The starting design is a nanobody (VHH) that lays its CDR3 along a strand of the target, a transport-associated OB type 2 domain-containing protein from an unclassified Mesorhizobium. All structures and binding outcomes here are computed predictions, and none comes from an assay.

Target sequence: MISAGAIVTVIGVPEDLKDDLPGDEMRTKELFLGCVGRKFEVVSVTNNSGTHLLELEVGEVFGEPAYMHSIWIEERYVSAVNPPAHEA

Starting nanobody: EVQLVESGGGLVQPGGSLTLSCAASGFTVGNYTVAWYRQAPGKKRELVAGIDTDGITTYMDSVKGRFTISRDNAKNSVYLQMNSLRAEDTAVYYCAAIIFLRGGLAEYWGQGTLVTVSS

Computed backbone of the complex, before any changes:
């Protein structure tokens, strides 16, 4: 289980990004795909109805300050760069 | 180019009111969930209020009855009317557009506007 403060590499994207998003005026597909292969610090973790999502600040994908864009992504789409110490 | 610009923050006395504005550009605000978040020093950022594409609103418990979120599609803007302000409402307020996905979500943030509630 990945904790806030961990460094992760994005290794995949949600499946519905592979569909054409109608009028993707927010460039959401580009944002998520631009994260693949990049490292980010996990800002927070939430358990929303049994789903563990990691918050990453990813504004640098668009050449902006990191905080300008966040993604929340399931653990299965990331790989820990420095695996967190085992937590009891 | 997608942008969200917050305005309307400032210094206000307890019991006072402020209206925050979130002007969107590069996208149609009514096609997305838009939310106000706030972050006080030393605290995690928290959801304050949200408005979805159908106009359904949600509020955190501590602001319900005092704050009102609204959307003006003609101005491509979302507002947060804050009444009966308290010292605990002091924070930087952020506007965000939210894109929901089956395996996650994306948030597009503004730069934030500071609200200080002080005597």
């Amino acid at each position: 289980m990945i904790s806030a403060g961990a460094i992760v590499t994005v290794i995949g994207v949600p499946e519905d990004l592979k569909d054409d998003l109608p009028g993707d005026e927010m460039r959401t597909k580009e944002l998520f795909l631009g994260c693949v292969g990049r490292k980010f610090e996990v800002v927070s973790v939430t358990n929303n109805s049994g789903t563990h999502l990691l918050e990453l600040e990813v504004g640098e994908v668009f050449g902006e300050p990191a905080y300008m864009h966040s993604i929340w992504i399931e653990e299965r789409y990331v790989s820990a760069v420095n695996p967190p110490a085992h937590e009891a | 180019e997608v942008q969200l610009v917050e305005s309307g923050g400032g210094l206000v006395q307890p019991g006072g009111s402020l209206t925050l504005s979130c002007a969107a550009s590069g996208f149609t605000v009514g096609n997305y969930t838009v939310a106000w978040y706030r972050q006080a020093p030393g605290k995690k950022r928290e959801l304050v209020a949200g408005i979805d594409t159908d106009g359904i609103t949600t509020y955190m418990d501590s602001v319900k009855g005092r704050f009102t979120i609204s959307r003006d599609n003609a101005k491509n803007s979302v507002y947060l009317q804050m009444n009966s302000l308290r010292a605990e409402d002091t924070a930087v307020y952020y506007c965000a557009a939210i894109i929901f996905l089956r395996g996650g979500l994306a948030e597009y943030w503004g730069q934030g506007t500071l609200v200080t509630v002080s005597s």

Numbering runs sequentially along each chain and follows no antibody scheme. Binder Leu105, Glu107 and Trp109 pair backbone to backbone with target Trp72, Ser70 and Met68, respectively. Binder Leu101 rests on a largely hydrophobic patch, while binder Tyr108 and CDR1 meet the target loop around Met26.

## Variant 1

The binder changes are p.Glu107Arg and p.Tyr108Asp. Glu107 hydrogen-bonds to target Ser70 and Trp72, near Glu55. Tyr108 bonds to target Met26 and Thr28 and lies against Leu31 and His69. Predicted binding is greatly reduced. The nanobody cannot be placed reliably, perhaps because it loses the tyrosine's contacts, though either change could be responsible.

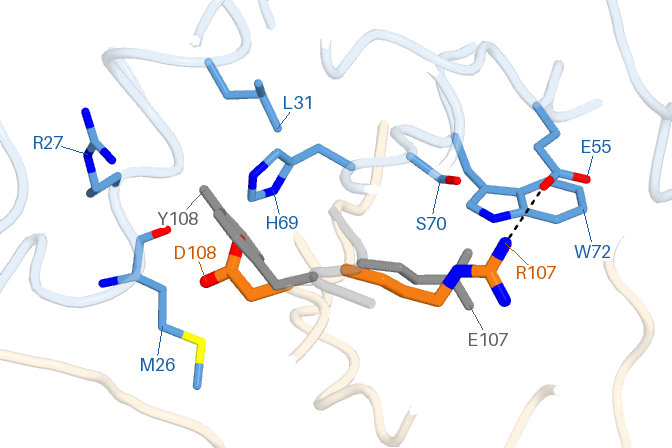
Binder p.Glu107Arg and p.Tyr108Asp, with old side chains gray, new ones orange, and target residues including Met26, Glu55 and Trp72 blue. The close-ups each come from a single predicted structure, whose polar contacts are dashed; the text counts only contacts that most of the models share.

## Variant 2

This variant combines p.Phe27Tyr and p.Arg102His. Phe27 touches target Glu25 and Met26, and Arg102 leans on target Asp16, with a backbone hydrogen bond. Predicted binding is essentially unchanged, so the start remains the running best. Tyr27 keeps the packing and His102 the bond, which may be all these positions need.

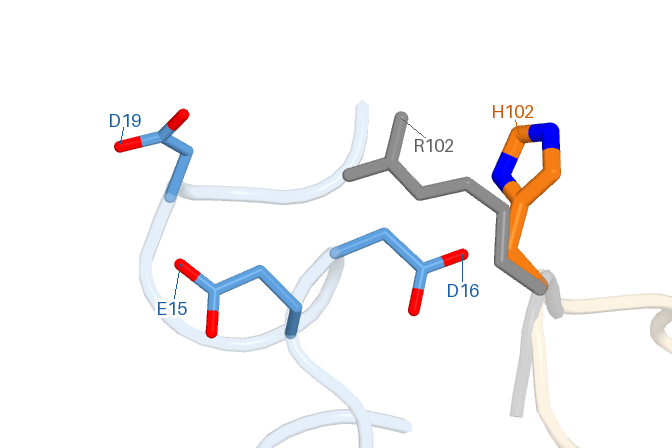
Binder p.Arg102His beside target Glu15, Asp16 and Asp19.

## Variant 3

CDR3 takes p.Gly103Phe and p.Leu105Ala. Gly103 only grazes the target, while Leu105 lies against target Trp72. The variant is expected to be a stronger binder and becomes the running best. Phe103 reaches target Thr51 and Glu74, Ala105 keeps the backbone bond and packing, and binder Glu1 gains a salt bridge to target Arg27. The ring may cover unused surface, but neither change is tested alone.

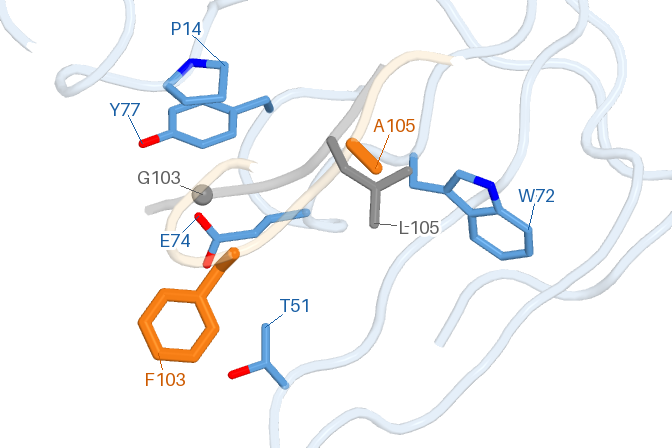
Binder p.Gly103Phe and p.Leu105Ala with target Thr51, Trp72 and Glu74.

## Variant 4

Here p.Leu101Met replaces a leucine touching target Pro14, Leu17 and Phe32, and p.Ala105Tyr replaces the alanine on target Trp72. The nanobody is predicted to bind more weakly. Met101 adds contact with target Asp16 and Tyr105 another hydrogen bond to target Trp72, but binder Phe103 loses its packing and binder Glu1 its salt bridge. Those losses may outweigh the gains.

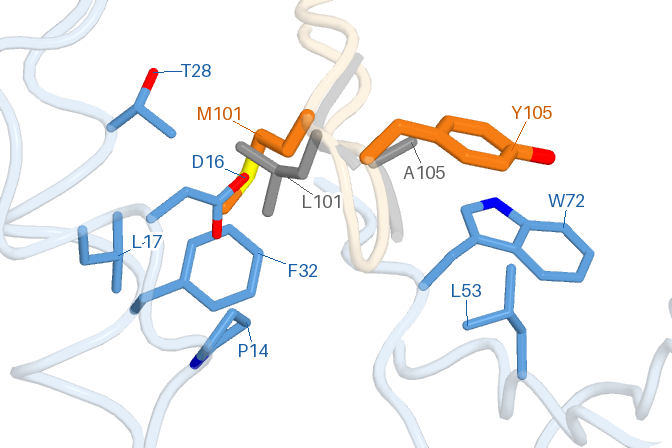
Binder p.Leu101Met and p.Ala105Tyr with target Leu17, Phe32 and Trp72.

## Variant 5

The single change p.Ala106Val enlarges a residue that sits just within reach of target Thr28, Phe32 and Ile71. Predicted binding is reduced, even though Val106 now presses against all three. Branching so close to the backbone may fit this space awkwardly.

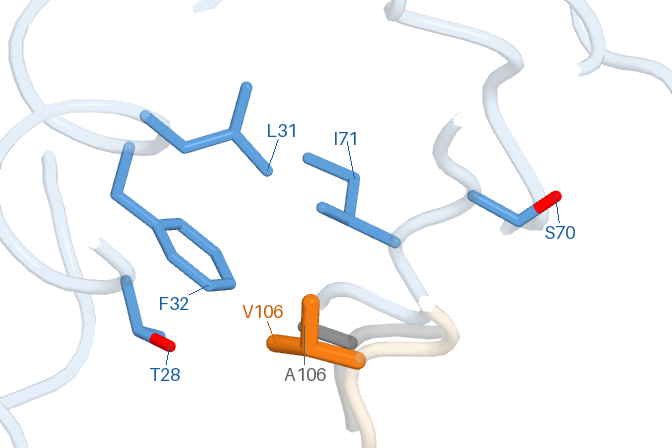
Binder p.Ala106Val among target Thr28, Phe32 and Ile71.

## Variant 6

With p.Tyr108Gly, glycine replaces the ring that lies on target Met26, Leu31 and His69 and bonds to target Thr28. The variant is expected to be a much weaker binder, and no dependable bound arrangement emerges. As the change comes alone, it points to Tyr108 as an anchor, although glycine's flexibility may also contribute.

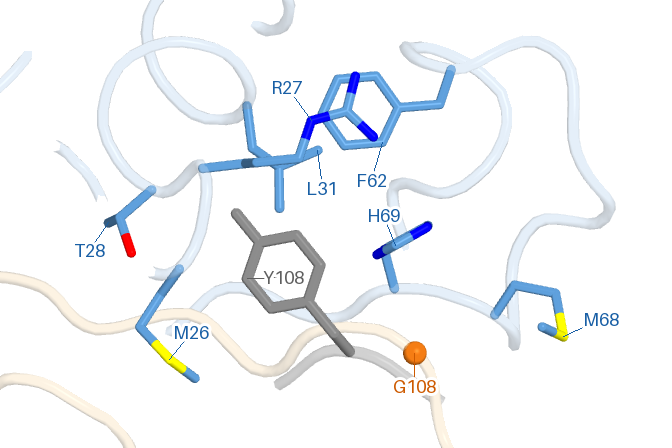
Binder p.Tyr108Gly with target Met26, Thr28, Leu31 and His69.

## Variant 7

The change p.Glu107Thr swaps out an acid that pairs with the backbone of target Ser70 and lies near the likewise negative target Glu55. Predicted binding stays about level. Thr107 keeps the pairing, while binder Tyr108 loses its bond to the backbone of target Thr28. Relieving the charge repulsion seems insufficient by itself.

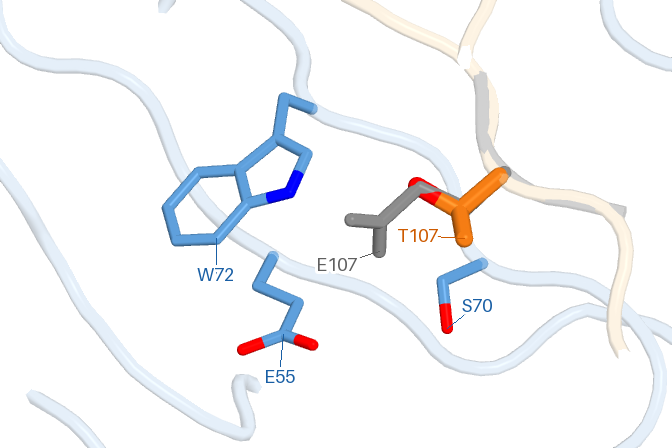
Binder p.Glu107Thr beside target Glu55, Ser70 and Trp72.

## Variant 8

The changes p.Arg102Lys and p.Ala105Trp affect residues with backbone bonds to target Asp16 and Trp72, respectively. The nanobody is predicted to bind about as tightly as the running best. Both bonds persist, Trp105 lies against target Leu53 and Trp72, and binder Ile99 touches target Thr28. Position 105 can apparently hold a large ring, with no evident benefit in this pairing.

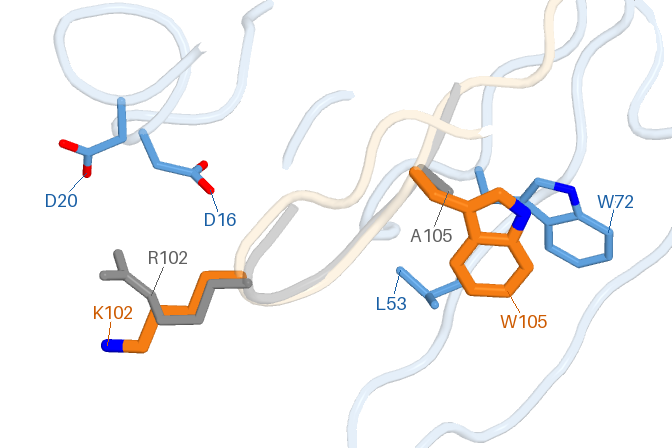
Binder p.Arg102Lys and p.Ala105Trp with target Asp16, Leu53 and Trp72.

## Variant 9

This variant carries p.Tyr32Val and p.Gly104Tyr. Tyr32 hydrogen-bonds to target Glu25 and touches Met26, whereas Gly104 merely brushes target Leu53 and Trp72. Predicted binding is sharply reduced. Val32 retains only target Met26, and Tyr104 moves onto target Pro14, Asp16, Leu17 and Phe32. Binder Leu101 loses target Phe32, and binder Arg102 its backbone bond. Both competition for the patch and the missing CDR1 bond could contribute.

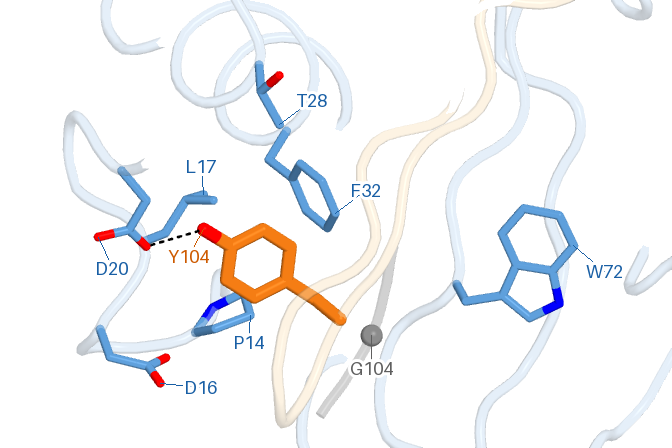
Binder p.Gly104Tyr with target Pro14, Asp16, Leu17 and Phe32.

## Variant 10

Next come p.Asn31Arg, at a residue that scarcely reaches target Glu25, and p.Leu101Met, on target Pro14, Leu17 and Phe32. Predicted binding is effectively unchanged. Arg31 forms a salt bridge to target Glu25 and Met101 still covers the patch, but binder Glu1 loses its bridge and binder Tyr108 a hydrogen bond. Gains and losses may cancel, and the flexible, nonpolar methionine looks tolerable here.

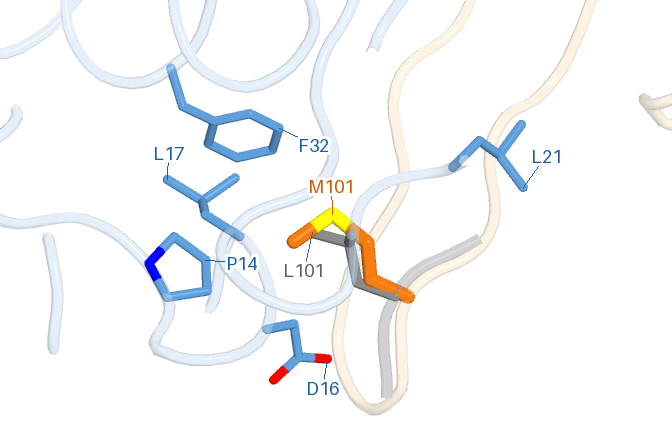
Binder p.Leu101Met against target Pro14, Leu17 and Phe32.

## Variant 11

Positive charges enter through p.Leu101Arg and p.Phe103Arg. Leu101 sits on the hydrophobic patch, and Phe103 on target Thr51 and Glu74. The variant is predicted to bind far more weakly. Arg101 leaves the patch for a salt bridge with target Asp20, while Arg103 bridges to target Glu15 but approaches the positive target Arg76. Such bridges probably repay little of the lost nonpolar packing.

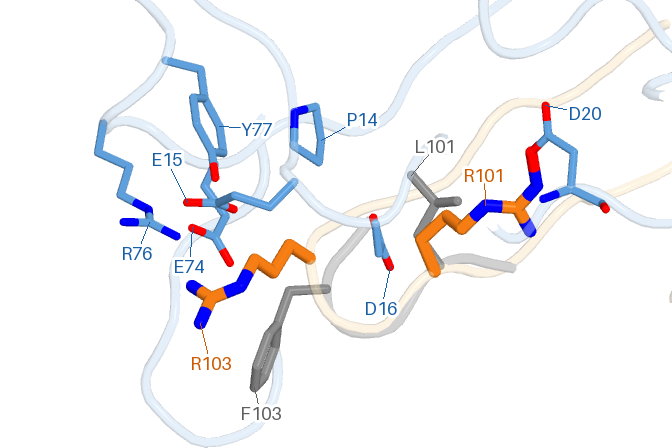
Binder p.Leu101Arg and p.Phe103Arg with target Glu15, Asp20 and Arg76.

## Variant 12

On its own, p.Leu101Trp puts a double ring where leucine meets target Pro14, Leu17 and Phe32. A weaker binder is expected. Trp101 keeps target Phe32 but shifts to target Leu21 and Thr28, and the backbone bond of neighbouring binder Arg102 disappears. The patch seems to select for shape as well as hydrophobicity.

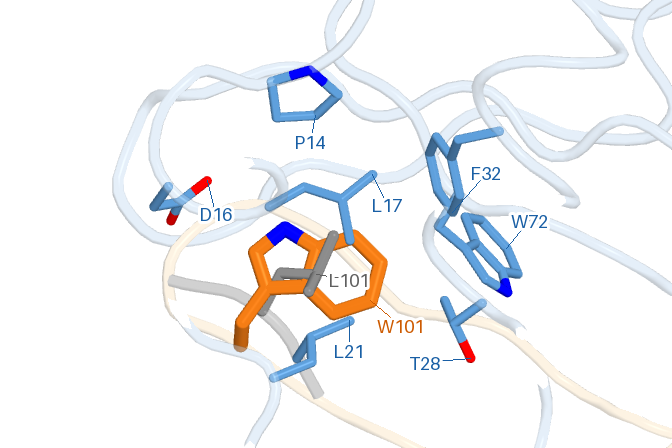
Binder p.Leu101Trp with target Leu17, Leu21, Thr28 and Phe32.

## Variant 13

In p.Glu107His, histidine replaces the glutamate paired with target Ser70. Predicted binding is greatly reduced. His107 loses the pairing and only skims target Met68 and His69, while binder Phe103 moves from target Thr51 onto Pro14 and Leu17. CDR3 appears to slip out of register, though the contacts do not show why histidine would cause this.

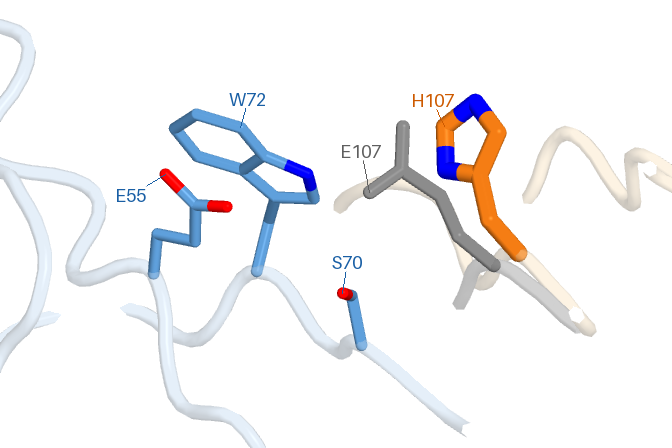
Binder p.Glu107His with target Glu55, Ser70 and Trp72.

## Variant 14

In p.Glu107Tyr, tyrosine replaces the same glutamate, paired with target Ser70 and close to target Glu55. Predicted binding is greatly improved, and this variant becomes the running best. Tyr107 holds the pairing and settles against target Trp72, although binder Glu1 loses its salt bridge and binder Tyr108 its bond to the backbone of target Thr28. Since threonine also removes the charge without a gain, aromatic packing on an intact strand pairing is the likely reason.

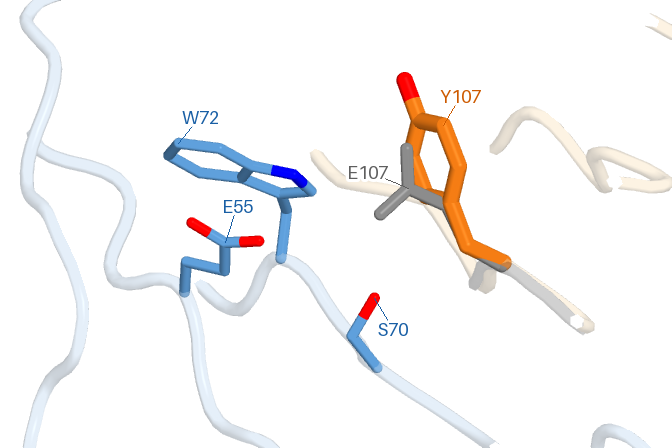
Binder p.Glu107Tyr with target Glu55, Ser70 and Trp72.

## Variant 15

The change p.Phe103His puts a smaller, more polar ring where phenylalanine touches target Thr51 and Glu74. There is little difference in predicted binding, and Phe103 stays. His103 keeps only target Glu74, suggesting that contact with target Thr51 is dispensable.

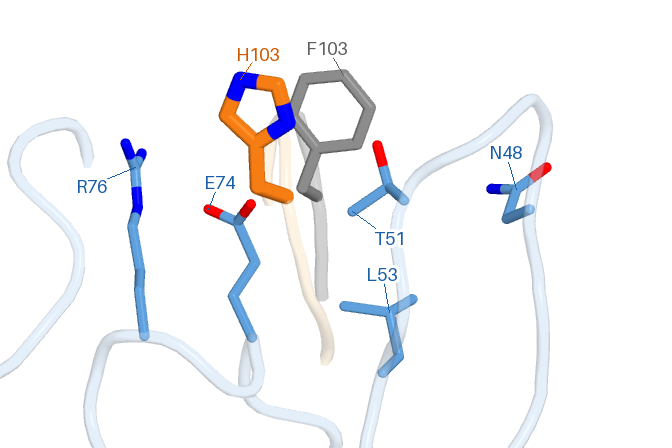
Binder p.Phe103His near target Thr51 and Glu74.

## Variant 16

Adjacent rings are replaced in p.Tyr107Leu and p.Tyr108Asp. Tyr107 rests on target Trp72, and Tyr108 on target Met26, Leu31 and His69. The nanobody is predicted to bind more weakly. Leu107 stays paired with target Ser70 but leaves Trp72, while Asp108 loses target Leu31 and the tyrosine's hydrogen bonds. Losing either ring could account for the decline.

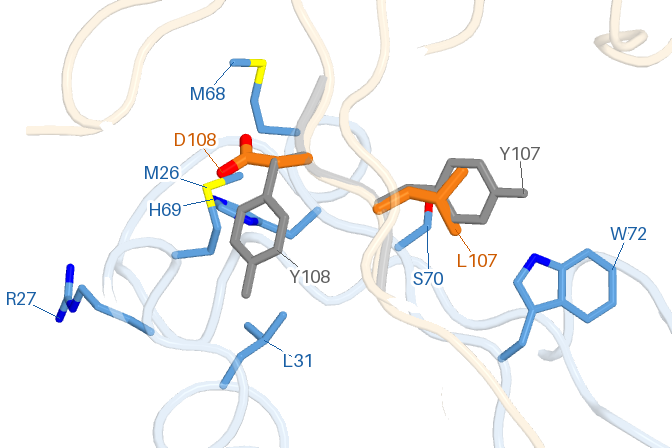
Binder p.Tyr107Leu and p.Tyr108Asp with target Met26, Leu31, Ser70 and Trp72.

## Variant 17

This variant joins p.Thr28Lys, at a binder residue hydrogen-bonded to target Glu25, with p.Ala106Met, at one lightly touching target Thr28 and Ile71. Predicted binding is much the same. Lys28 keeps the backbone bond, and Met106 reaches target Met26, Thr28, Leu31 and Ile71. Binder Tyr108 loses its hydrogen bonds to that stretch, which may offset the added packing.

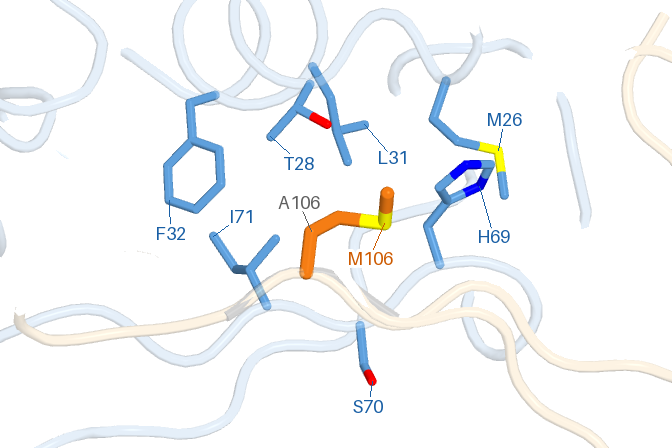
Binder p.Ala106Met among target Met26, Thr28, Leu31 and Ile71.

## Variant 18

The changes are p.Thr28Tyr and p.Ala105Leu, where binder Thr28 bonds to target Glu25 and binder Ala105 lies on target Trp72. The result is expected to be a far weaker binder. Both backbone bonds survive, but the threonine's additional bond goes, binder Leu101 leaves target Pro14, and binder Phe103 leaves target Thr51. Leucine may displace CDR3, consistent with variant 3, but its effect is not isolated.

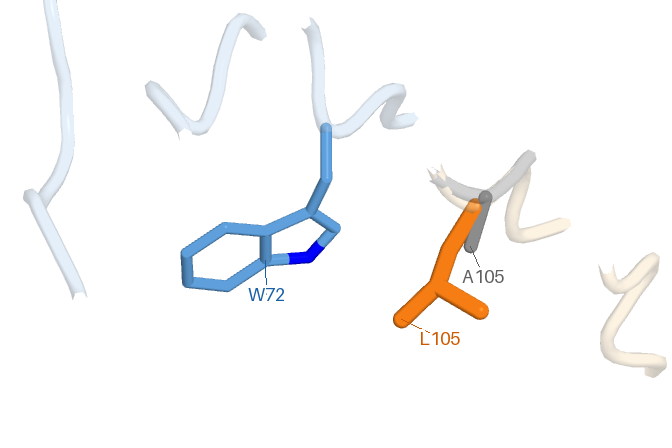
Binder p.Ala105Leu beside target Trp72.

## The overall best

Variant 14 is the best design, carrying p.Gly103Phe, p.Leu105Ala and p.Glu107Tyr. It is predicted to bind much more tightly than the start, and its interface is modelled with confidence.

Final nanobody: EVQLVESGGGLVQPGGSLTLSCAASGFTVGNYTVAWYRQAPGKKRELVAGIDTDGITTYMDSVKGRFTISRDNAKNSVYLQMNSLRAEDTAVYYCAAIIFLRFGAAYYWGQGTLVTVSS

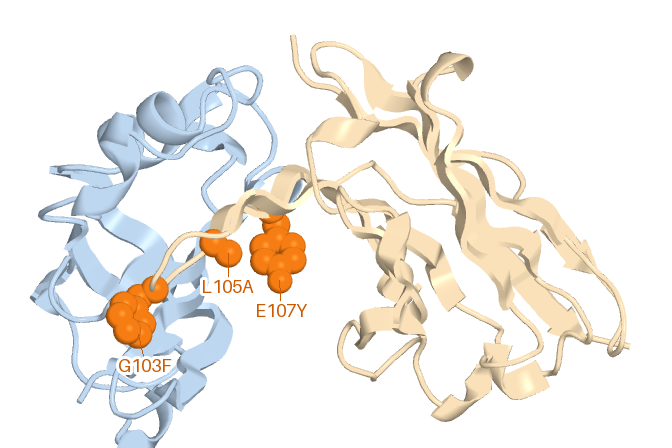
The whole final complex, with the target pale blue, the binder pale orange and side chains that differ from the start as orange spheres.

The predictions favor a binder whose residues 105, 107 and 109 pair with the backbone of target Trp72, Ser70 and Met68. Tyrosine suits position 107, against target Trp72, and position 108, where it combines packing with hydrogen bonds around target Met26 and Thr28. Position 101 prefers a medium-sized nonpolar side chain such as leucine. A ring at 103 with alanine at 105 is favored as a pair, and the best design retains binder Gly104, Ala106 and the CDR1 hydrogen bonds to target Glu25.

The predictions disfavor histidine at 107, glycine at 108, tryptophan at 101 and valine at 106, as well as the combinations placing aspartate at 108 or arginines at 101 and 103. Extra contacts and salt bridges appear to offer little when they disturb the packing already in place.